# An antibody Fv against cyanobacterial signal peptidase I

Target, signal peptidase I from Cyanophyceae: MLNKTRIFGGAVSGLFGLFWVNTSLAITCDRTNFESRYLVSGSMLPTLQIDDRVIIDKLIYRSTKPKRGDIILFNPTPALEQQNFKDPFIHRVIGLPGERIQVKKGKVFINRKPLTENYLSEPPKYNWGPIKIPANSYAVLGDNRNNSYDSHYWGFLPRNLIIGKAISIWFPPERKRSLINSPLPNCPLF

Starting Fv, numbered sequentially along each chain: VH: EVQLVESGGGLVQPGGSLRLSCAASGFTISNYLIHWVRQAPGKGLEWVAKIKAAYRTTYYADSVKGRFTISADTSKNTAYLQMNSLRAEDTAVYYCSRDEIPGGLFVMAYWGQGTLVTVSS VL: DIQMTQSPSSLSASVGDRVTITCRASQDIRKKLAWYQQKPGKAPKLLIYSASTLQSGVPSRFSGSRSGTDFTLTISSLQPEDFATYYCQQAFNLRFATFGQGTKVEIK

Here is the predicted structure of the unmutated complex.
């Protein structure tokens, strides 16, 4: 199943035009650092549902590196573009640069140690690796492990293709929730 | 020209072992999904296993999991199916096939001519 | 598990007839369905993928369509070389392929 997202016009409600902001309020958002995306794929089930609308933080990775467990939006690799994938993908960061990744016996192993993955509804039913993740690249997997077109099929994601971090589901209302353990930014969640 | 040639079929006793080969030419096997599909006499097609050799990615049908092992030797451009603990119901023509890239994800565009495996006492 | 049910199991037809074969998926598989042709003693041949896209080299008399979970292979004017068994296959589940049981098209 392909993970496909779309820009939803006006997805972050309200107009955030120019605000008169004093220095004590300078931590408020620049809306251009966030965007809303609409899910068309089941590759992140059960975490993200088809038709969920998620907020993407495009700023966080200017000063920090993607961490294990982050849900990220990214552009297709050149090889994926040749397969006619044009839209961004959304998957979870599972392996970091330089790590050894292996899937066997229903578990992901990072540097030969099993990874605990509480977000899965079923374990992976495939084998993968062992294989070393290149410098400046990531292994990304969908939470719907056995129905996701991700790194175990097409390899590793270069850092420069990462657009941002998915931080919340904002629509539909009954699914509204944070996807991160830290407080949400003050601005983009309106 | 893309070609797949299976070999290694034959008669084997129940509980025995056999290794099938799928020699590929006209493409590099590590770049594609390679499948094994079997067909029992007078029956339909049954998918058995697949491999993406570049990342050592493998999947197995439940009917063969634990008994069959798919592998590849990229230096010989050849995929293998090691079949252990064979049963009468494993009797079939075994085909190897390749997905088409980019338009044919998990769709088998190229097939070999098959090799017959007979499991009989 | 995704089950693929073909109908009919067999049919008899004459050269020139319009032939329709149906495949039903047990759940929504979007357009992730392929059709194969197999002649006796030969390997299967891919005809159609993505429900309706003809594989290169396949005659235009073959077409595929989808309505929900129902998929149809149509041969607009049956030719002598079209007498064969036809299989559908879901490509939606990335873990494994599932084939329908086959439809044998015989000469009347």
């Amino acid at each position: 199943m392909l993970n496909k997202t779309r820009i939803f016009g006006g997805a972050v409600s309200g107009l955030f035009g120019l605000f008169w902001v004093n220095t004590s309020l300078a931590i408020t958002c620049d809306r251009t650092n966030f965007e809303s995306r609409y899910l068309v794929s089941g590759s992140m089930l059960p975490t993200l549902q088809i038709d969920d609308r998620v907020i993407i933080d495009k700023l966080i990775y200017r000063s920090t590196k993607p961490k294990r467990g982050d849900i990220i939006l990214f552009n297709p690799t050149p090889a994926l573009e040749q397969q006619n994938f044009k839209d961004p993908f959304i998957h979870r960061v599972i392996g970091l640069p330089g790590e050894r990744i292996q899937v066997k016996k229903g578990k992901v192993f990072i540097n030969r140690k099993p990874l605990t993955e509480n977000y899965l509804s079923e374990p992976p039913k495939y084998n993968w690796g062992p294989i070393k993740i290149p410098a400046n690249s990531y292994a990304v997997l969908g939470d719907n492990r056995n129905n996701s077109y991700d790194s175990h099929y097409w390899g590793f994601l270069p850092r420069n293709l990462i657009i941002g971090k998915a931080i919340s589901i904002w629509f539909p209302p009954e699914r509204k929730r944070s996807l991160i353990n830290s407080p949400l930014p003050n601005c983009p969640l309106f | 020209e893309v070609q797949l040639v299976e070999s290694g079929g034959g008669l084997v006793q129940p509980g025995g072992s056999l290794r099938l080969s799928c020699a590929a030419s006209g493409f590099t096997i590590s770049n594609y999904l390679i499948h094994w599909v079997r067909q029992a006499p007078g029956k339909g097609l049954e998918w058995v296993a697949k491999i993406k050799a570049a990342y050592r990615t493998t999947y197995y049908a439940d009917s063969v999991k634990g008994r069959f092992t798919i592998s590849a030797d990229t230096s010989k451009n050849t995929a293998y199916l090691q079949m252990n603990s064979l049963r009468a119901e494993d009797t079939a023509v075994y085909y190897c096939s390749r997905d088409e890239i980019p338009g044919g994800l998990f769709v088998m565009a190229y097939w070999g001519q098959g090799t017959l495996v007979t499991v009989s006492s | 598990d995704i089950q693929m049910t073909q109908s009919p199991s067999s049919l008899s037809a004459s050269v020139g007839d319009r032939v329709t074969i149906t495949c039903r998926a047990s759940q929504d598989i979007r357009k992730k369905l392929a059709w194969y042709q197999q002649k006796p003693g030969k390997a299967p041949k891919l005809l159609i993928y993505s429900a309706s896209t003809l594989q290169s080299g396949v005659p235009s008399r073959f077409s595929g369509s989808r309505s929900g979970t129902d998929f149809t292979l149509t041969i607009s004017s049956l030719q002598p070389e079209d007498f064969a068994t036809y299989y559908c296959q879901q490509a939606f589940n990335l873990r494994f392929a599932t084939f329908g049981q086959g439809t044998k098209v015989e000469i009347k």

All structures and binding outcomes here were predicted by computer, not measured.

## CDR-H2 and CDR-L3 around target Tyr153

In trial 1, the binder with heavy-chain Y55H/Y59S/P102N was predicted to underperform the starting design by a wide margin. Heavy-chain Tyr55 had lain against target Tyr153, Trp154 and Gly155, Tyr59 had hydrogen-bonded to target His152 and Tyr153, and Pro102 had met target Gln83. The variant could not be placed reliably, perhaps because smaller side chains sacrificed the tyrosines' broad surfaces.

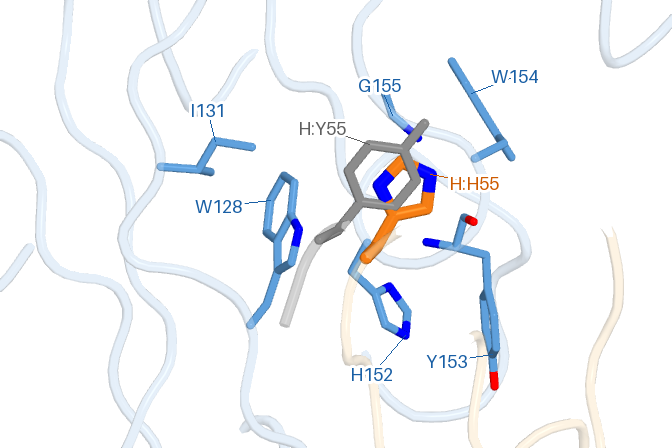
Heavy-chain Y55H near target Tyr153 and Trp154, with the old side chain gray, the new one orange and the target blue. Throughout, dashed lines are the polar contacts of just the one model drawn; some don't hold up in repeat predictions, and the text doesn't count them.

With heavy-chain R56G and light-chain R95Y in place, predicted binding fell steeply in trial 2. Heavy-chain Arg56 had hydrogen-bonded to the backbone of target Pro130, which glycine has no side chain to reach. Light-chain Arg95 had rested against target Lys125 and Asn146. No dependable complex emerged to separate the effects.

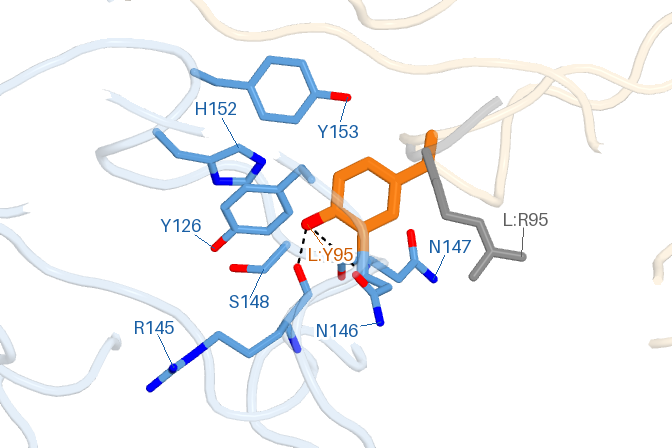
Light-chain R95Y near target Asn146 and Asn147.

Trial 3 tried heavy-chain L33I/Y59K with light-chain L94G, and modelled binding dropped sharply. All these positions had engaged target Tyr153, and light-chain Leu94 had also covered target Asn147, Ser148 and Tyr149. The new arrangement was uncertain, but losing both a ring and a leucine side chain plausibly left Tyr153 poorly enclosed.

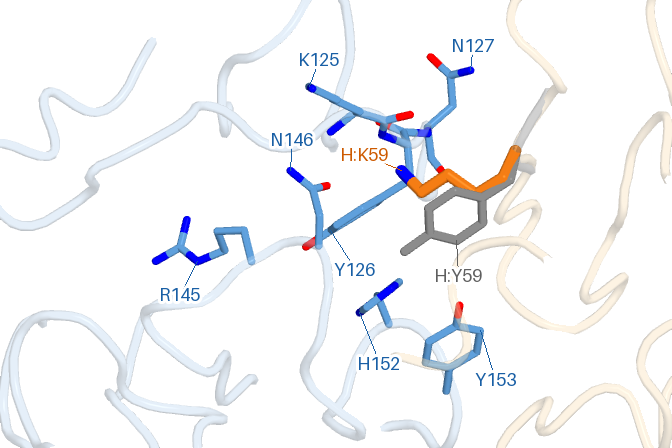
Heavy-chain Y59K, laid onto the earlier pose, near target Tyr126, His152 and Tyr153.

Light-chain F92Y/R95D, in trial 4, seemed to hurt predicted binding badly. Light-chain Phe92 had only grazed target Asn147, while Arg95 had sat near the similarly charged target Lys125. Aspartate might have offered attraction instead, yet no credible complex formed. Arginine's long reach may have mattered more than its charge.

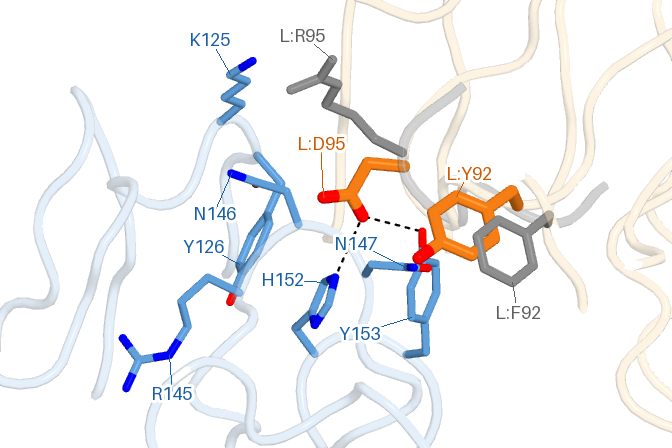
Light-chain F92Y/R95D near target Lys125, Asn146 and Asn147.

The heavy-chain T57D/Y59H/L105F variant of trial 5 was predicted to associate far less readily than the starting design. Heavy-chain Thr57 had hydrogen-bonded to the backbone of target His152, and Leu105 had touched target Tyr149. Aspartate cannot ordinarily replace a hydroxyl donor, and histidine is shorter than Tyr59, though the uncertain structure left both explanations untested.

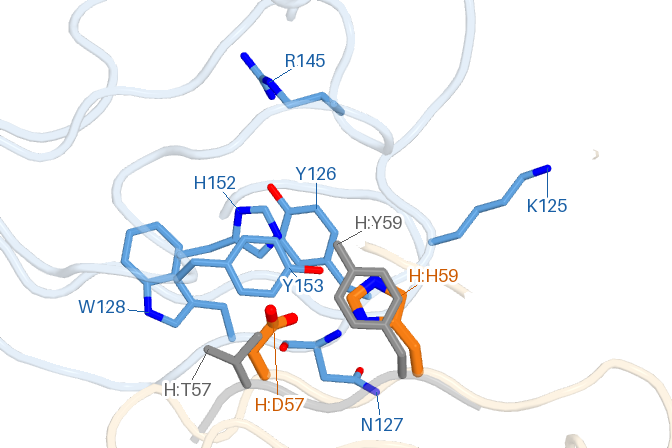
Heavy-chain T57D/Y59H, laid onto the earlier pose, near target Tyr126, His152 and Tyr153.

## The rim near target Ile131

In trial 6, the binder with heavy-chain A54E/G104K and light-chain F96M was predicted to outbind the starting design, and it became the current lead. Heavy-chain Glu54 only brushed target Ile131, as alanine had, and the other positions made no lasting contact before or after. Direct contacts did not explain the gain.

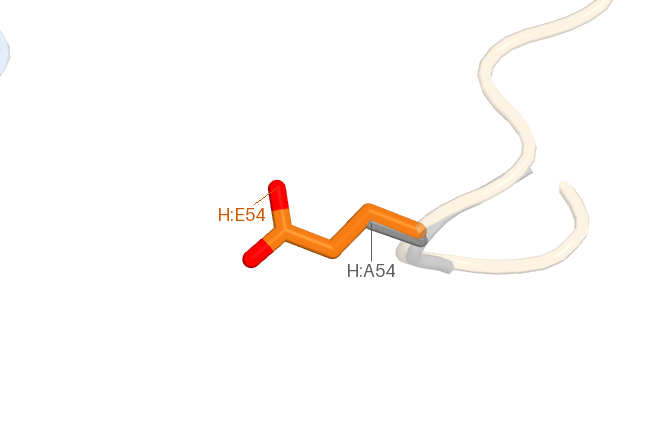
Heavy-chain A54E, with no target residue close enough to be drawn.

## The contacts from target Asn127 to Tyr149

With heavy-chain T58I/L105T and light-chain R95N in place, predicted binding fell far below the current lead in trial 7. Heavy-chain Ile58 kept its backbone bond to target Asn127 but lacked threonine's hydrogen-bonding hydroxyl. Heavy-chain Thr105 gave up leucine's contacts with target Phe85 and Tyr149. Light-chain Asn95 hydrogen-bonded to target Asn146 but no longer reached Lys125. New hydrogen bonds, here and elsewhere, evidently did not compensate.

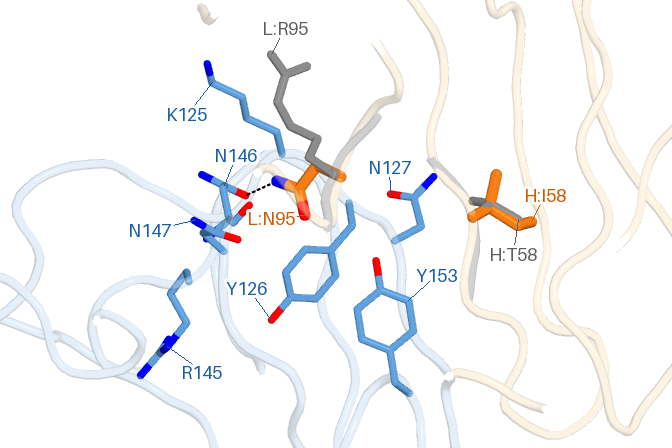
Heavy-chain T58I and light-chain R95N near target Lys125, Asn127 and Asn146.

Trial 8 tried heavy-chain Y55N/L105V; modelled binding dropped heavily, and no convincing arrangement was found. Heavy-chain Tyr55 had made backbone bonds to target Trp128 and Gly129 while also hydrogen-bonding to the Trp154 backbone. Asparagine was probably too short to span these sites, and valine shortened the side chain facing target Phe85 and Tyr149.

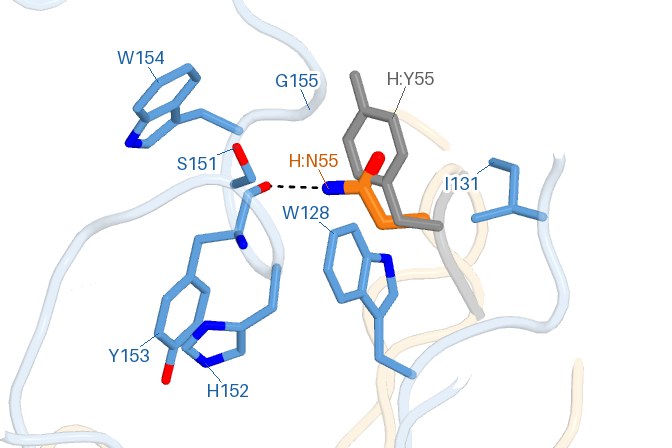
Heavy-chain Y55N near target Trp128, Tyr153 and Trp154.

Heavy-chain Y55H/L105F with light-chain L94V seemed very damaging to predicted binding in trial 9. The complex was again unresolved. Histidine kept a ring at heavy-chain 55 without tyrosine's reach, phenylalanine added bulk beside target Tyr149, and valine may have covered target Asn147 to Tyr149 less well than light-chain Leu94.

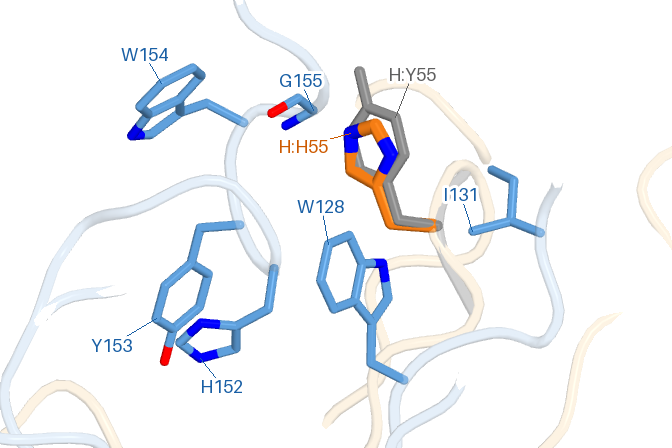
Heavy-chain Y55H near target Trp128, Trp154 and Gly155.

The trial 10 variant, heavy-chain G103Y with light-chain L94F, was predicted to associate less readily than the current lead. Heavy-chain Tyr103 reached target Asn84, where glycine had only skimmed Gln83. Light-chain Phe94 kept leucine's surface contacts but lost the backbone bond to target Asn147, and heavy-chain Phe106 left target Tyr149. The added bulk may have displaced its neighbors.

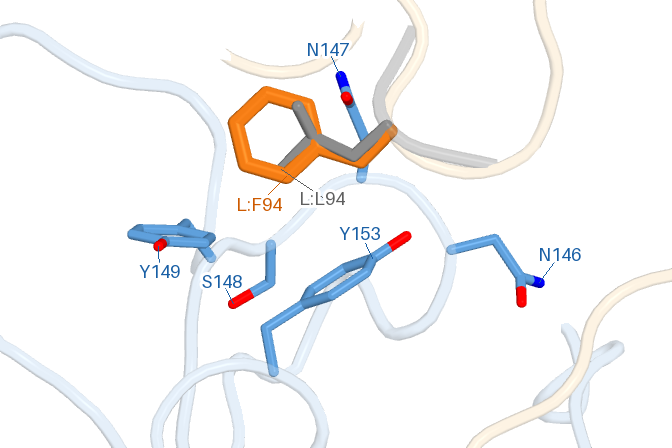
Light-chain L94F near target Asn147, Tyr149 and Tyr153.

## CDR-H3 beside target Tyr149

In trial 11, the binder with heavy-chain L33V/P102N/F106Y was predicted to underperform the current lead severely. Heavy-chain Val33 still touched target Tyr153, and Asn102 met target Gln83 more closely than proline had. Heavy-chain Tyr106, however, kept only Tyr153 and lost target Tyr149. Heavy-chain Lys52 and light-chain Leu94 also lost hydrogen bonds, suggesting a wider disturbance.

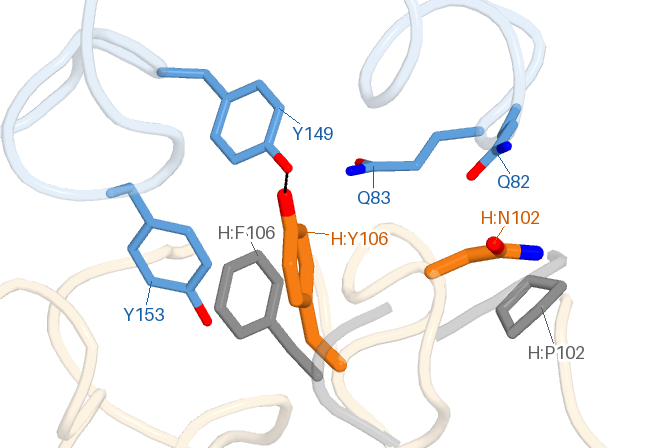
Heavy-chain P102N/F106Y near target Gln83, Tyr149 and Tyr153, with the old binder laid onto the new pose.

With heavy-chain T57N/F106Y and light-chain R95N in place, predicted binding fell markedly in trial 12. Heavy-chain Asn57 preserved threonine's contacts with target His152, but Tyr106 left target Tyr149 and scarcely reached Tyr153. Its added hydroxyl may have been hard to accommodate. Light-chain Asn95 again exchanged contact with target Lys125 for hydrogen bonds to Asn146.

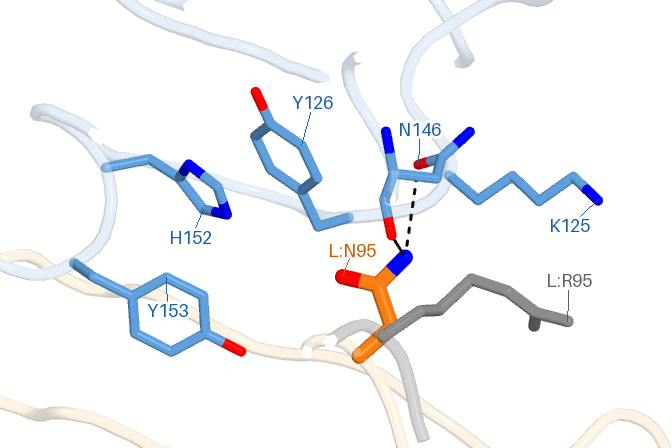
Light-chain R95N near target Lys125 and Asn146.

Trial 13 tried heavy-chain F106L with light-chain N93Q; modelled binding rose, and the variant became the current lead. Heavy-chain Leu106 gave up phenylalanine's contacts with target Tyr149 and Tyr153, while light-chain Gln93 remained peripheral, near target Asn147. Heavy-chain Tyr59 gained contact with target Lys125. The benefit had no clear source, but a ring at 106 was evidently dispensable.

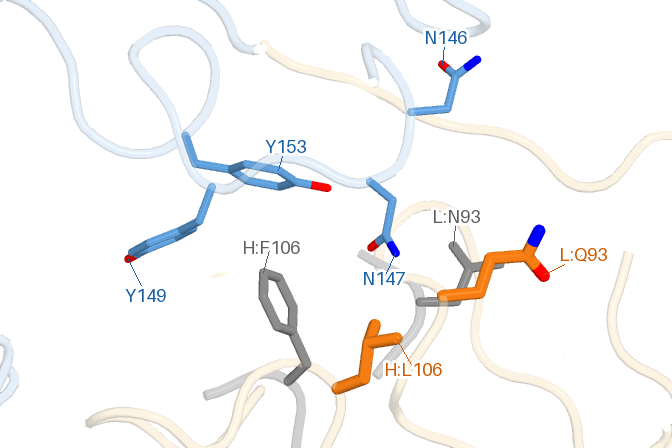
Heavy-chain F106L and light-chain N93Q near target Asn147, Tyr149 and Tyr153.

## The CDR-H2 side of the interface

Heavy-chain R56Y/P102I with light-chain R95Y seemed to hurt predicted binding greatly in trial 14. Heavy-chain Tyr56 stayed against target Gly129 without arginine's bond to Pro130, and Ile102 loosened from target Gln83. Light-chain Tyr95 still touched target Lys125 and Asn146 but lost the backbone bond to Asn146. The tyrosines appeared to preserve contact at the expense of hydrogen-bond geometry.

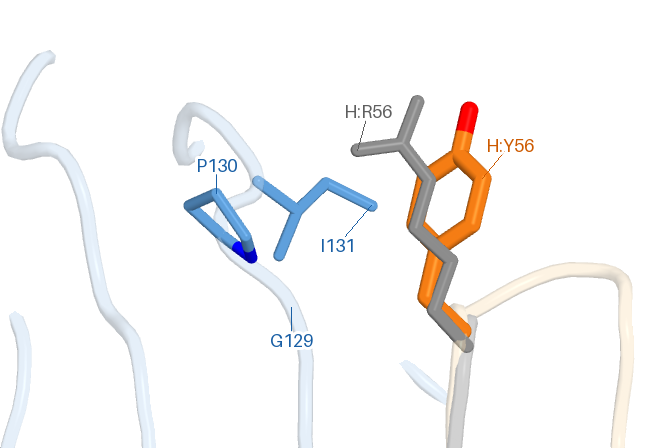
Heavy-chain R56Y near target Gly129, Pro130 and Ile131.

The heavy-chain Y55W/Y59R/G103T variant of trial 15 was predicted to associate much less readily than the current lead. Heavy-chain Trp55 reached target Ile131 and Phe156 but lost Tyr153 and the bond to Trp154. Heavy-chain Arg59 bonded to the backbone of target Lys125 and abandoned His152 and Tyr153, while Thr103 remained marginal. Withdrawal from Tyr153 was a plausible cause.

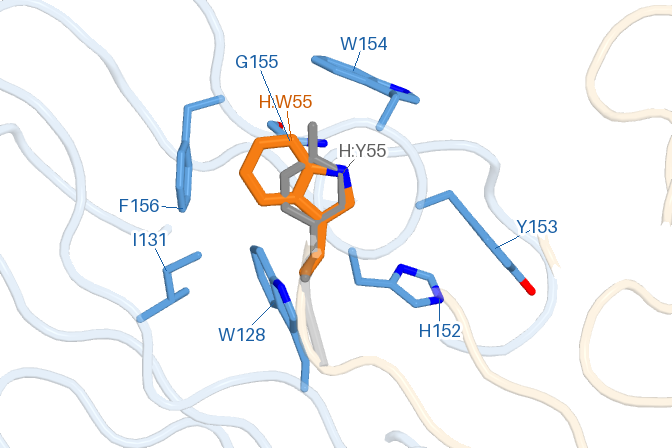
Heavy-chain Y55W near target Ile131, Tyr153, Trp154 and Phe156.

## The loops facing target Phe85 and Tyr153

In trial 16, the binder with heavy-chain P102L/L105S/L106F was predicted to outbind the current lead and replaced it. Heavy-chain Leu102 and Ser105 released target Gln83 and Tyr149, respectively. The restored heavy-chain Phe106 took up Tyr149, and Lys104 settled against target Phe85. Removing proline and shrinking residue 105 may have let the loop repack, although no substitution could be credited alone.

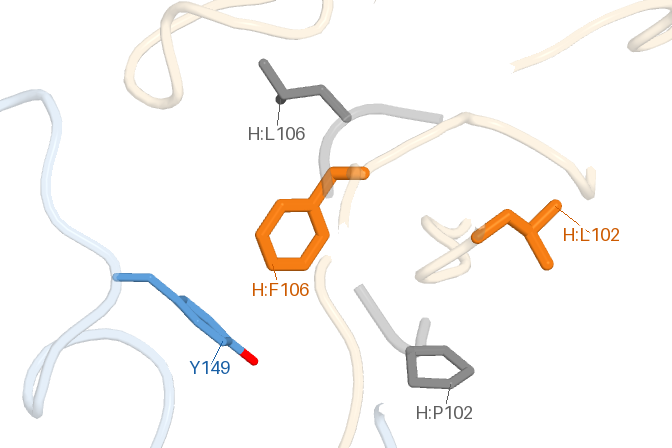
Heavy-chain P102L/L106F near target Tyr149, with the old binder laid onto the new pose.

With heavy-chain L33R/Y55D and light-chain R95V in place, predicted binding fell drastically in trial 17, leaving no trustworthy complex. Charged side chains replaced heavy-chain Leu33 and Tyr55 beside target Tyr153, where burying them would probably be costly. Valine also lacked light-chain Arg95's reach toward target Lys125.

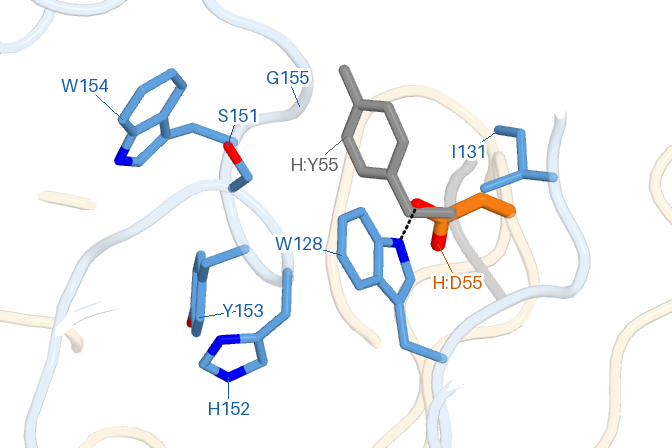
Heavy-chain Y55D near target Trp128, Tyr153 and Trp154.

## What the target asks of a binder

The best design came from trial 16, with a confidently modelled interface and far better predicted binding than the start. It carried heavy-chain A54E/P102L/G104K/L105S and light-chain N93Q/F96M.

Final sequence: VH: EVQLVESGGGLVQPGGSLRLSCAASGFTISNYLIHWVRQAPGKGLEWVAKIKAEYRTTYYADSVKGRFTISADTSKNTAYLQMNSLRAEDTAVYYCSRDEILGKSFVMAYWGQGTLVTVSS VL: DIQMTQSPSSLSASVGDRVTITCRASQDIRKKLAWYQQKPGKAPKLLIYSASTLQSGVPSRFSGSRSGTDFTLTISSLQPEDFATYYCQQAFQLRMATFGQGTKVEIK

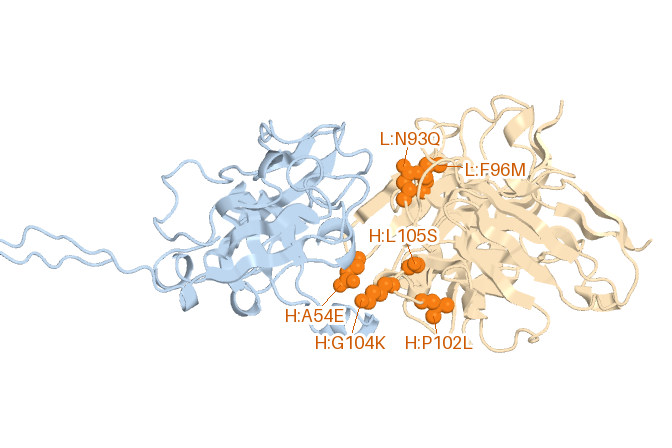
The final complex, with the target pale blue, the binder pale orange and side chains that differ from the start as orange spheres.

The predictions favored enclosing target Tyr153 with heavy-chain Leu33, Lys50, Lys52, Tyr55 and Tyr59 and light-chain Leu94, combining nonpolar surface with hydrogen bonds. They also favored heavy-chain Arg56 reaching target Pro130, the small hydroxyl side chains of Thr57 and Thr58 at target His152 and Asn127, and long light-chain Arg95 against target Lys125 and Asn146, despite its charge.

Gains came at the rim and in CDR-H3, where the favored arrangement placed heavy-chain Lys104 against target Phe85 and Phe106 against Tyr149. The predictions discouraged replacing heavy-chain Tyr55 or Tyr59, resizing light-chain Leu94, replacing light-chain Arg95, or putting tyrosine at heavy-chain 106. Because every trial combined substitutions, these preferences remain inferences about individual positions.